Client: The surface my binder covers is a stretch of strands and adjoining loops, rich in aromatic residues, on a MORN repeat variant from Flavobacteriaceae.

The target sequence is: MKIVMSLGALLLTCMLSAQQPEPRMERVGEQVKATYYHDNGEIAQVGFYQDGKLHGEWKMYDNEGKKLAMGQYIEGVRTGKWFFWEADGLKEVDYEQNKISRVVKWNQGEAVVVNE

My starting 65-residue minibinder is: NRKLLFEFLQKSFKQEGMVALFIIEMAADFKNEGKVDREEYLSDPSLSEEAKKFLREFIEKLESQ

Computed backbone of the complex, before any changes:
């Protein structure tokens, strides 16, 4: 089938996308970049898959575009430093293969170390 | 099932910050392994009982496919 769409087909495609904000999947080298959306069409999450597993940088946003979380996966597991923007401040979490190894919480610019 | 994932992902953004990430992780686990380790997710002490109930429902629907 031709990849070129008529004007009518283009409008229908746009209407379907707006009615169901389905994730967008883009091949980027050996990875797939995934974009998930809120009901209002704003980006909710952006991240990568490699070999069908969560991989690389992942970011999450609220429906106004404000960051809610960011970090990374390697072969499907959370690893390294993650940031979570919560109502009462920023939380830093260090993961080792999905296991929390350290938690630091910043309340109005003041750090509080919380080990779990 | 993309339809199930889409439904729960949309609802997860009204939950605690980890819930949306857990939905995506669980979907990937199920696709890759055919199962979800409930204890890995539901034992997280930062989850509210509401979040646990939500995630438990998702797991049950995934497993009923």
């Amino acid at each position: 089938m031709k990849i070129v769409m008529s004007l009518g087909a283009l409008l229908l495609t746009c209407m379907l996308s707006a009615q169901q904000p389905e994730p967008r999947m883009e091949r980027v080298g050996e990875q797939v970049k995934a974009t998930y959306y809120h009901d209002n069409g704003e980006i909710a999450q952006v991240g990568f898959y490699q070999d069908g597993k969560l991989h690389g940088e992942w970011k999450m946003y609220d429906n106004e575009g404000k960051k809610l979380a960011m970090g990374q996966y390697i072969e499907g597991v959370r690893t390294g430093k993650w940031f979570f923007w919560e109502a009462d401040g920023l939380k830093e979490v260090d993961y080792e293969q999905n296991k929390i190894s350290r938690v630091v919480k910043w309340n109005q610019g003041e750090a509080v170390v919380v080990n779990e | 099932n993309r339809k199930l994932l889409f439904e729960f992902l949309q609802k997860s953004f009204k939950q605690e910050g980890m819930v949306a990430l857990f939905i995506i992780e669980m979907a990937a686990d199920f696709k890759n392994e055919g199962k979800v380790d409930r204890e890995e997710y539901l034992s997280d002490p930062s989850l509210s009982e509401e979040a646990k109930k939500f995630l438990r429902e998702f797991i049950e629907k995934l497993e009923s496919q």

How do they meet?

Consultant: The binder's first helix lies against target residues including P23, Y36 and H38. Its second runs across the target's W58, M60, W82 and F84 and reaches Y73 and R78. All structures and effects here are computed predictions, not measurements.

Client: What does M18L do in the binder's second helix?

Consultant: Predicted affinity is about the same. Methionine and leucine both rest against target F84, which suggests that either nonpolar side chain serves. The starting design remains the parent, the design each mutant is built on and compared with.

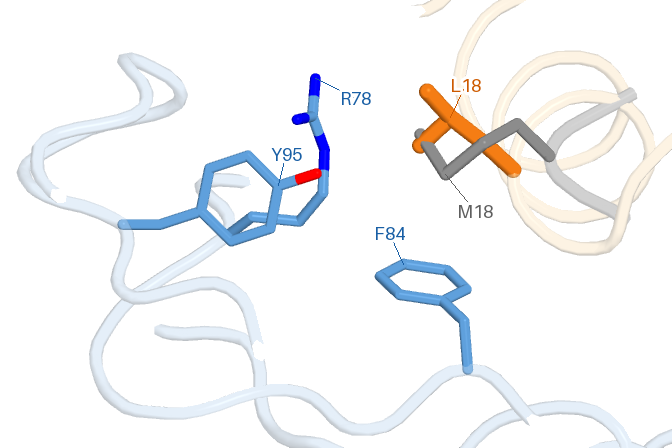
M18L is shown near target R78, F84 and Y95, with the old side chain gray, the new one orange and target residues blue. Each close-up shows one of several predicted models, with close polar atoms joined by dashes; the text follows the consensus of the predictions, so the two can differ.

Client: And A20P, in the same helix?

Consultant: Predicted affinity increases, so this mutant becomes the parent. Proline keeps alanine's contact with target M60 and its backbone hydrogen bond to target Q45, so the contacts don't explain the gain. Proline restricts the backbone and may steady the beginning of this helix.

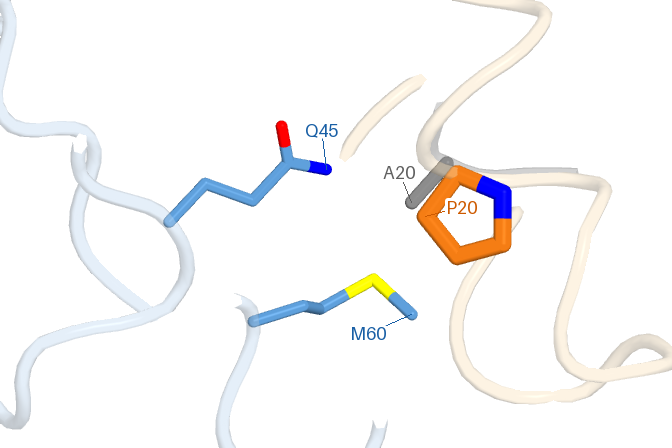
A20P is shown beside target Q45 and M60.

Client: What about R2Q+F22W, in the first and second helices?

Consultant: By the model, this mutant is far less likely to bind. In the parent, R2 forms a salt bridge with target E22, and F22 grazes target R78. Glutamine removes the charge and tryptophan adds bulk, but the mutant has no reliable placement, and I can't separate the two effects.

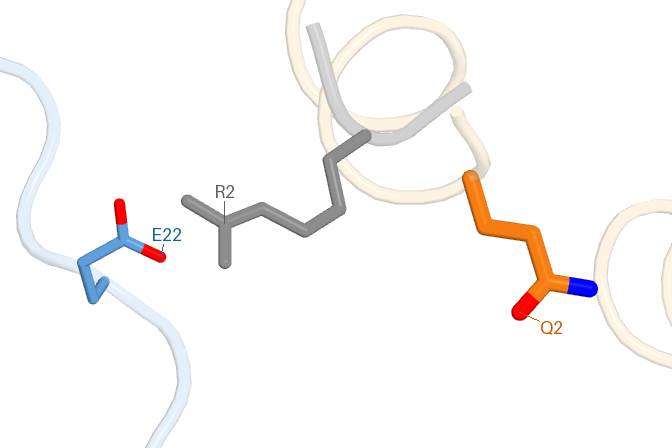
R2Q is shown near target E22, with the mutant laid onto the parent's pose.

Client: Suppose the pair is F6I+F22W?

Consultant: Predicted affinity decreases sharply. The parent's F6, in the first helix, lies against target P23, whereas the mutant finds no dependable position. Sharing F22W with the previous mutant makes tryptophan a suspect, though losing the ring against proline could also matter.

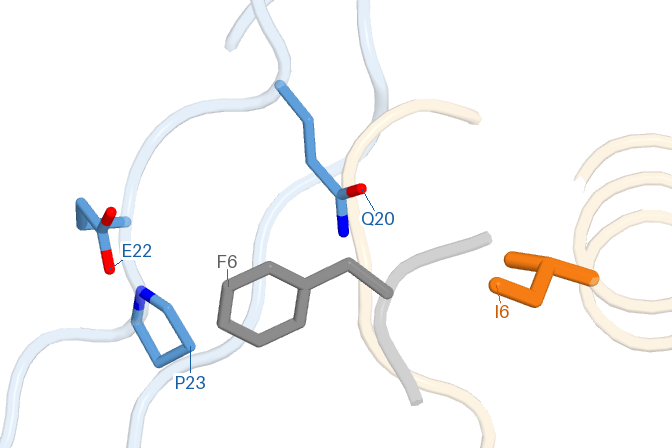
F6I is shown near target Q20, E22 and P23, with the mutant laid onto the parent's pose.

Client: How does M18Y fare?

Consultant: The modelled interface deteriorates. The parent's methionine reaches both R78 and F84 on the target, while tyrosine keeps only F84. Since leucine is tolerated, this spot may suit an aliphatic chain better than a rigid ring with a polar tip. M18 stays.

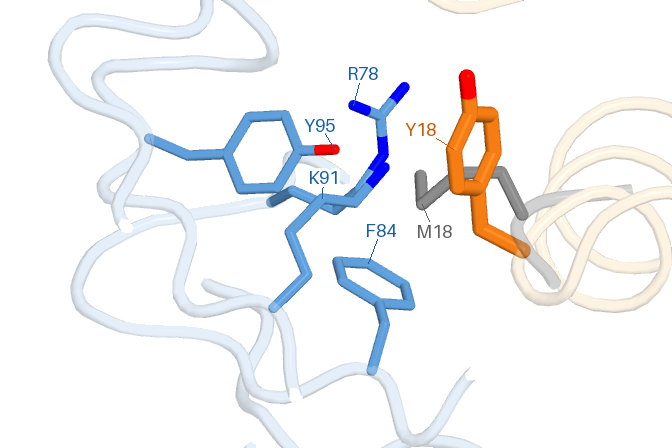
M18Y is shown with target R78, F84, K91 and Y95.

Client: What happens with F13Q+L21W, one in each of the first two helices?

Consultant: There is a large decrease in predicted affinity. In the parent, F13 contacts target H38, A44, M60 and L68, and L21 contacts target M60, W82 and F84. The mutant sits differently, with Q13 by target K66, K67 and W85, and W21 by target M70, G71, K81 and F83. Changing two nonpolar side chains together may spoil the original fit, but neither can take the blame alone.

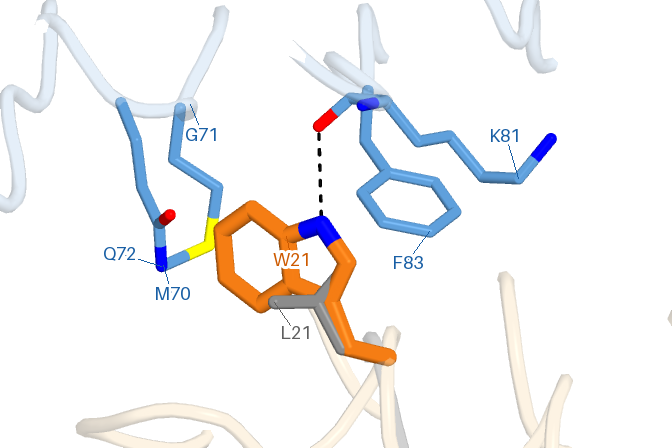
L21W is shown near target M70, G71, K81 and F83, with the parent laid onto the mutant's pose.

Client: And Q10E+F22W?

Consultant: Binding becomes much less likely, by the model. From the first helix, the parent's Q10 hydrogen-bonds to the backbone of target Y37 and D39; the mutant has no trustworthy bound arrangement. Glutamate lacks glutamine's hydrogen-bond donor, which could matter, but F22W again clouds the interpretation.

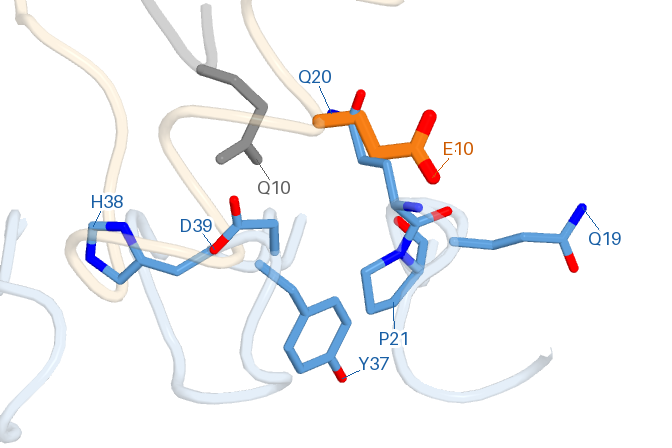
Q10E is shown near target Y37, H38 and D39, with the mutant laid onto the parent's pose.

Client: What does L21H do by itself?

Consultant: The modelled interface deteriorates severely. Leucine sits among target M60, W82 and F84, and with histidine the binder cannot be placed with any certainty. A polar ring probably suits that greasy patch poorly. The parent still carries only A20P.

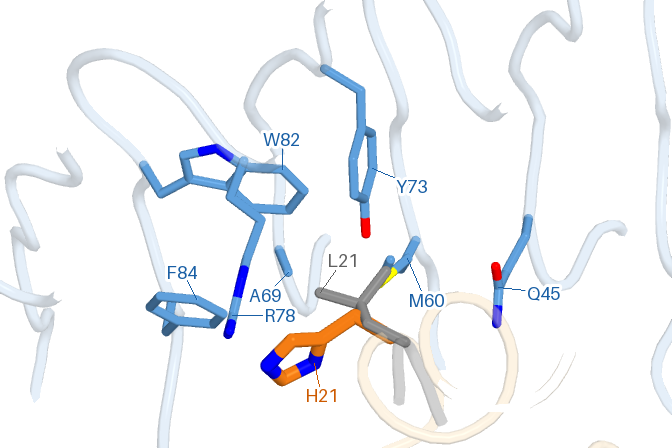
L21H is shown among target residues including M60, W82 and F84.

Client: What about S46T, in a binder loop?

Consultant: This mutant is more likely to bind, by the model, and becomes the parent. Serine just brushes target K91, while threonine also lightly reaches target I100 and V103. Elsewhere, binder M18 gains target W82, and binder L21 loses target M60. The extra methyl group may add a little nonpolar contact, though such faint touches are an uncertain explanation.

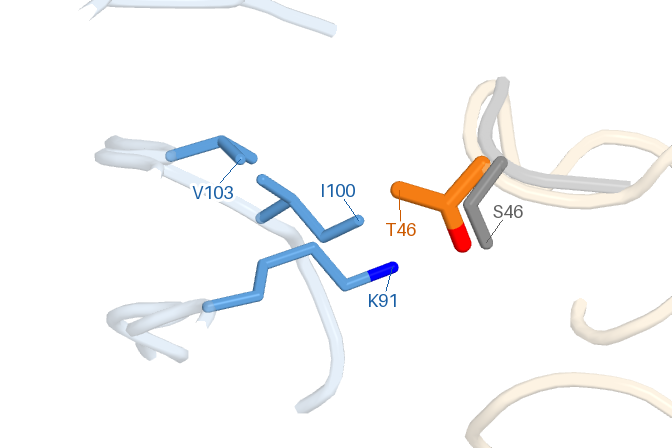
S46T is shown beside target K91, I100 and V103.

Client: Back in the second helix, how does P20K do?

Consultant: Predicted affinity decreases greatly, so P20 stays. Proline contacts target M60, and lysine extends to target Q45 and L68 as well. Other contacts shift: binder F6 and L21 gain some, but binder F13, M18 and I24 lose target H38, W82 and Y36, respectively. A long, charged chain may fit this largely nonpolar spot less well than compact alanine or proline, despite touching more of it.

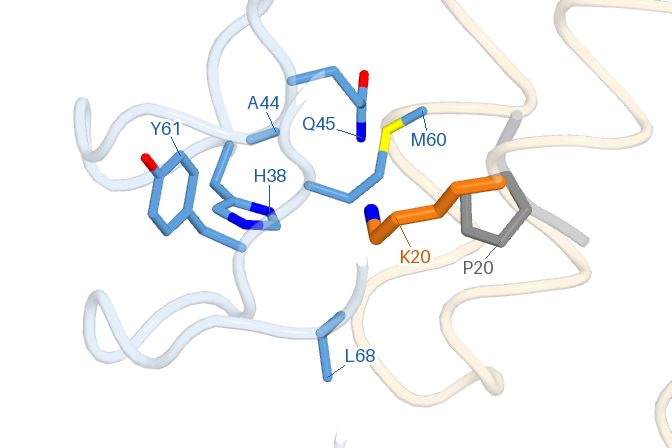
P20K is shown with target residues including Q45, M60 and L68.

Client: And F13K, in the first helix?

Consultant: The modelled interface is about as good as before, and the parent is retained. In this parent, phenylalanine lies against target H38 alone; lysine merely skims target D39. The ring apparently contributes little in this arrangement.

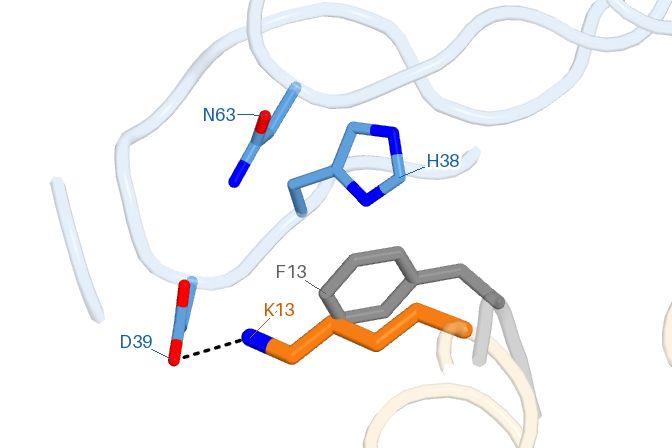
F13K is shown near target H38, D39 and N63.

Client: What comes of F6R+E25Y?

Consultant: The model makes this mutant far less likely to bind. The parent's F6 contacts target E22 and P23. Its E25, in the second helix, hydrogen-bonds to target Y73 and forms a salt bridge with target R78. No convincing complex emerges for the mutant. Tyrosine cannot supply that charge pairing, although F6R may contribute too.

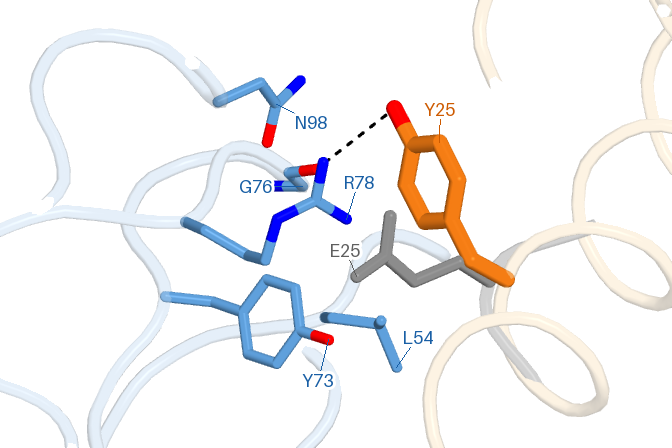
E25Y is shown with target residues including L54, Y73 and R78.

Client: How about E25W alone?

Consultant: Predicted affinity decreases steeply. Glutamate's links to target Y73 and R78 give way to a mutant with no settled position. This single mutation shows that the site matters: a carboxylate seems to suit the hydroxyl and positive charge there in a way that a bulky aromatic ring does not. E25 stays.

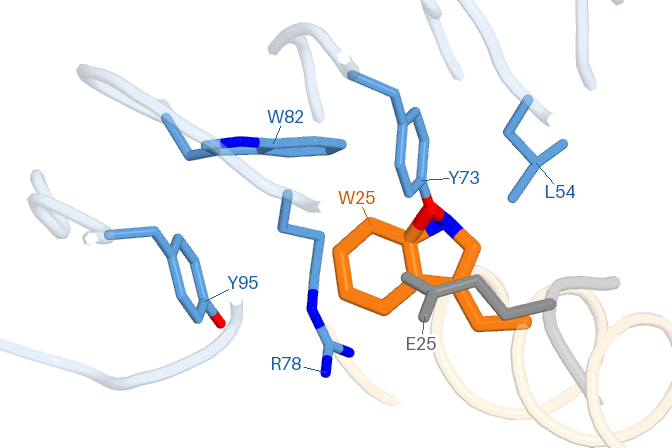
E25W is shown with target residues including Y73, R78 and W82.

Client: What about E40K+D44Q, in the third helix and the following loop?

Consultant: The modelled interface deteriorates, and neither mutation is kept. E40 has a salt bridge to target R78 and a hydrogen bond to target N98, whereas lysine only grazes those residues and target G76. D44 lightly touches target Y95 and I100, while glutamine hydrogen-bonds to the backbone of target N98. Reversing a charge beside arginine may outweigh that new bond, but the pair doesn't isolate the cause.

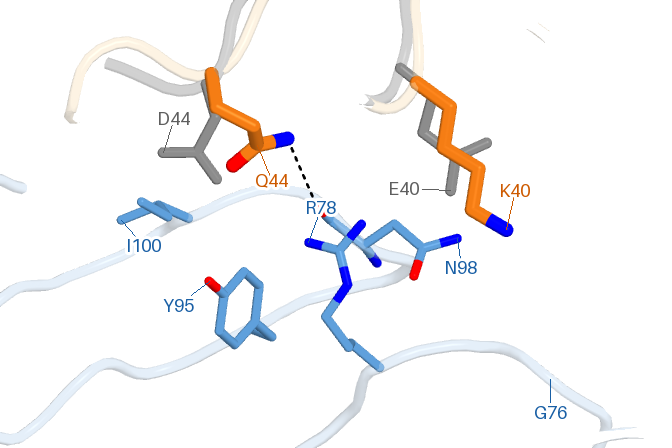
E40K+D44Q is shown near target G76, R78, Y95, N98 and I100.

Client: What does F13Y+K14D do in the first helix?

Consultant: The modelled interface improves, and both mutations pass into the parent. Where phenylalanine meets only target H38, tyrosine also contacts target A44, Q45 and M60 and hydrogen-bonds to Q45. Neither lysine nor aspartate at binder position 14 has a lasting target contact. Tyrosine's combination of ring and hydroxyl is a plausible reason, but an indirect effect of K14D remains possible.

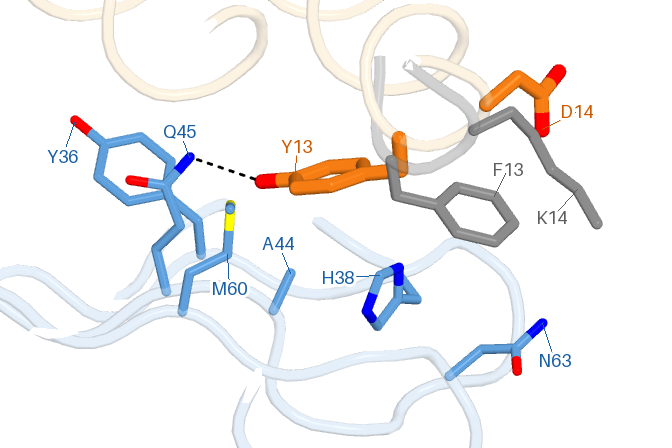
F13Y+K14D is shown with target residues including H38, A44, Q45 and M60.

Client: And L5F, earlier in that helix?

Consultant: Predicted affinity holds roughly steady. Leucine makes no consistent contact, while phenylalanine reaches target Y36. The added aromatic contact brings no evident benefit, so L5 stays.

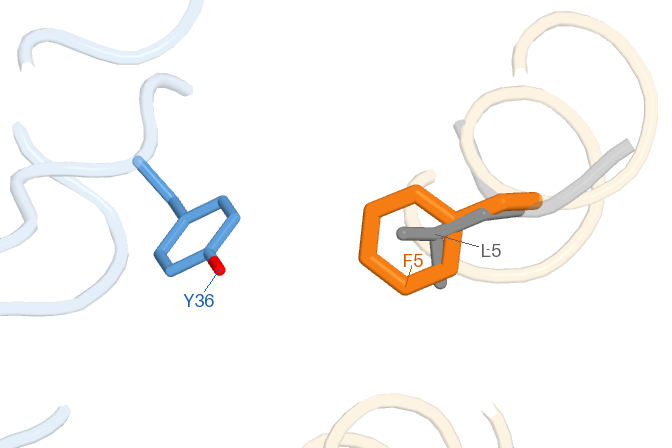
L5F is shown beside target Y36.

Client: What about G17A, in the loop between the first two helices?

Consultant: By the model, it is about as likely to bind as the parent, which is retained. Glycine brushes target M60, F84 and E86; alanine settles against F84, as does binder L21. Binder E16 is no longer close to the like-charged target E86, but binder E40 loses its salt bridge to target R78. These changes may offset one another.

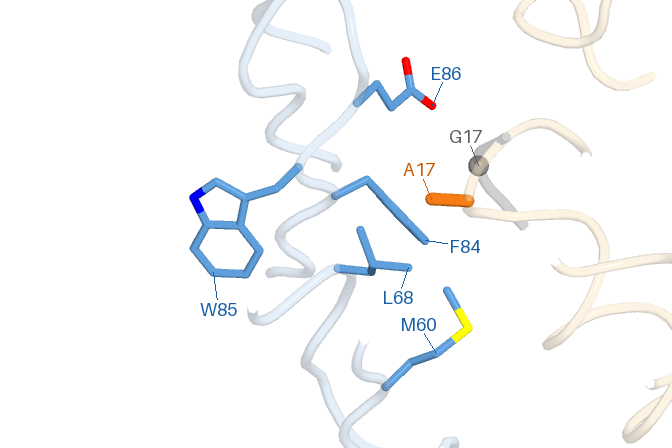
G17A is shown near target residues including M60, F84 and E86.

Client: How does L21P fare in the second helix?

Consultant: The modelled interface deteriorates greatly, so L21 stays. Leucine lies against target W58 and W82, while proline meets target M60 and A69 instead. Binder P20 loses target M60, binder I24 loses target W58, and binder N32 loses its hydrogen bond to the backbone of target G52. Binder T46 does gain a hydrogen bond to target K91. Proline probably lacks leucine's reach, and a second one in a row may distort the helix.

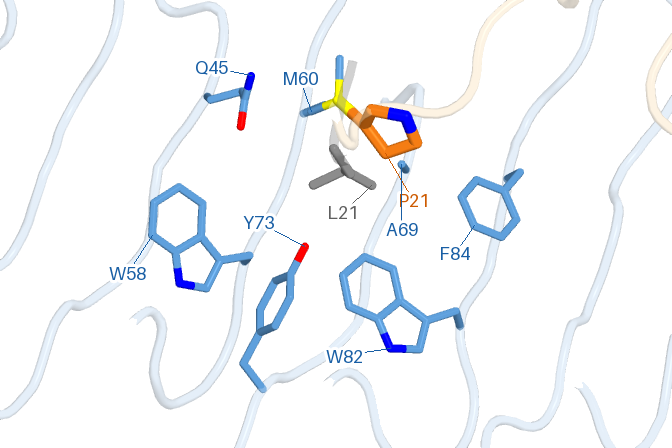
L21P is shown among target residues including W58, M60, A69 and W82.

Client: And G17A+M18L together?

Consultant: Predicted affinity is essentially unchanged, and neither is adopted. Alanine contacts target L68 in place of glycine's light touches, while leucine keeps target F84 but drops methionine's contacts with target R78 and W82. As with G17A alone, binder L21 gains target F84, and both the E16 repulsion and the E40 salt bridge disappear from the binder's contacts, perhaps another even trade.

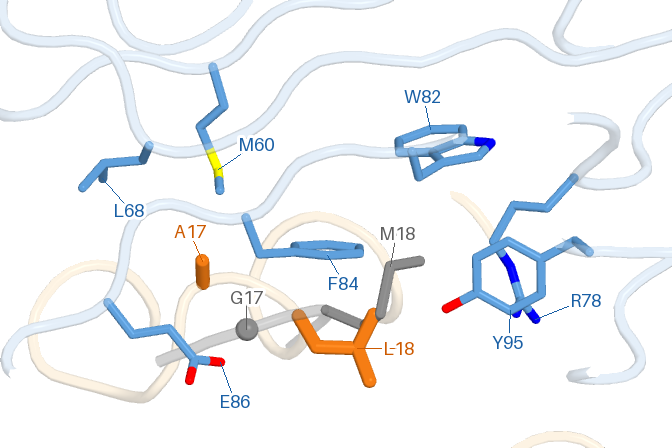
G17A+M18L is shown with target residues including L68, R78, W82 and F84.

Client: Which design comes out best overall?

Consultant: The one carrying F13Y+K14D+A20P+S46T. By the model, it is far more likely to bind than the starting design, and its interface is predicted with confidence.

Its sequence is: NRKLLFEFLQKSYDQEGMVPLFIIEMAADFKNEGKVDREEYLSDPTLSEEAKKFLREFIEKLESQ

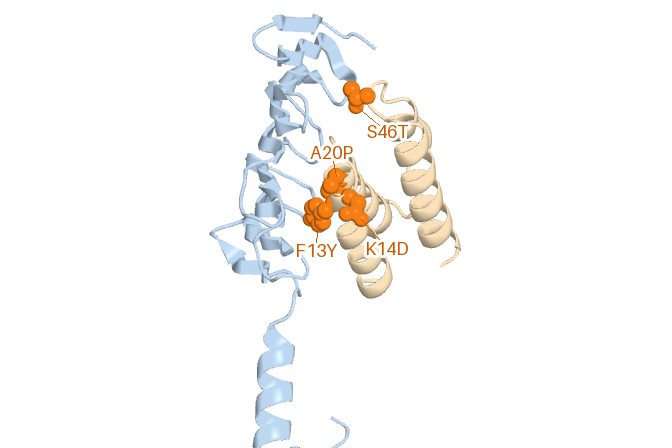
The whole final complex is shown with the target pale blue, the binder pale orange and the side chains that differ from the start as orange spheres.

Client: So what does this target want from a binder?

Consultant: The predictions favor a nonpolar second helix with polar anchors nearby. The clearest preferences are binder L21 against target W58 and W82, binder E25 against target Y73 and R78, and a compact residue at binder position 20, preferably proline, over target M60. Methionine or leucine serves at binder position 18, beside target F84.

They also favor threonine at binder position 46 and, as a pair, Y13 and D14, with the tyrosine hydrogen-bonding to target Q45. Binder R2, F6, Q10, F22 and E40 look worth keeping, though that evidence comes only from paired mutations. Binder L9, I24 and N32 also make contacts, but their alternatives are untested.

The predictions argue against lysine at binder position 20, histidine or proline at 21, tyrosine at 18 and a bulky aromatic at 25. With less certainty, they discourage tryptophan at 21 or 22 and a positive charge at 40, beside target R78. Extra contacts alone are a poor guide, as L5F and P20K show, so preserve the existing nonpolar fit and the acidic anchor at binder position 25 first.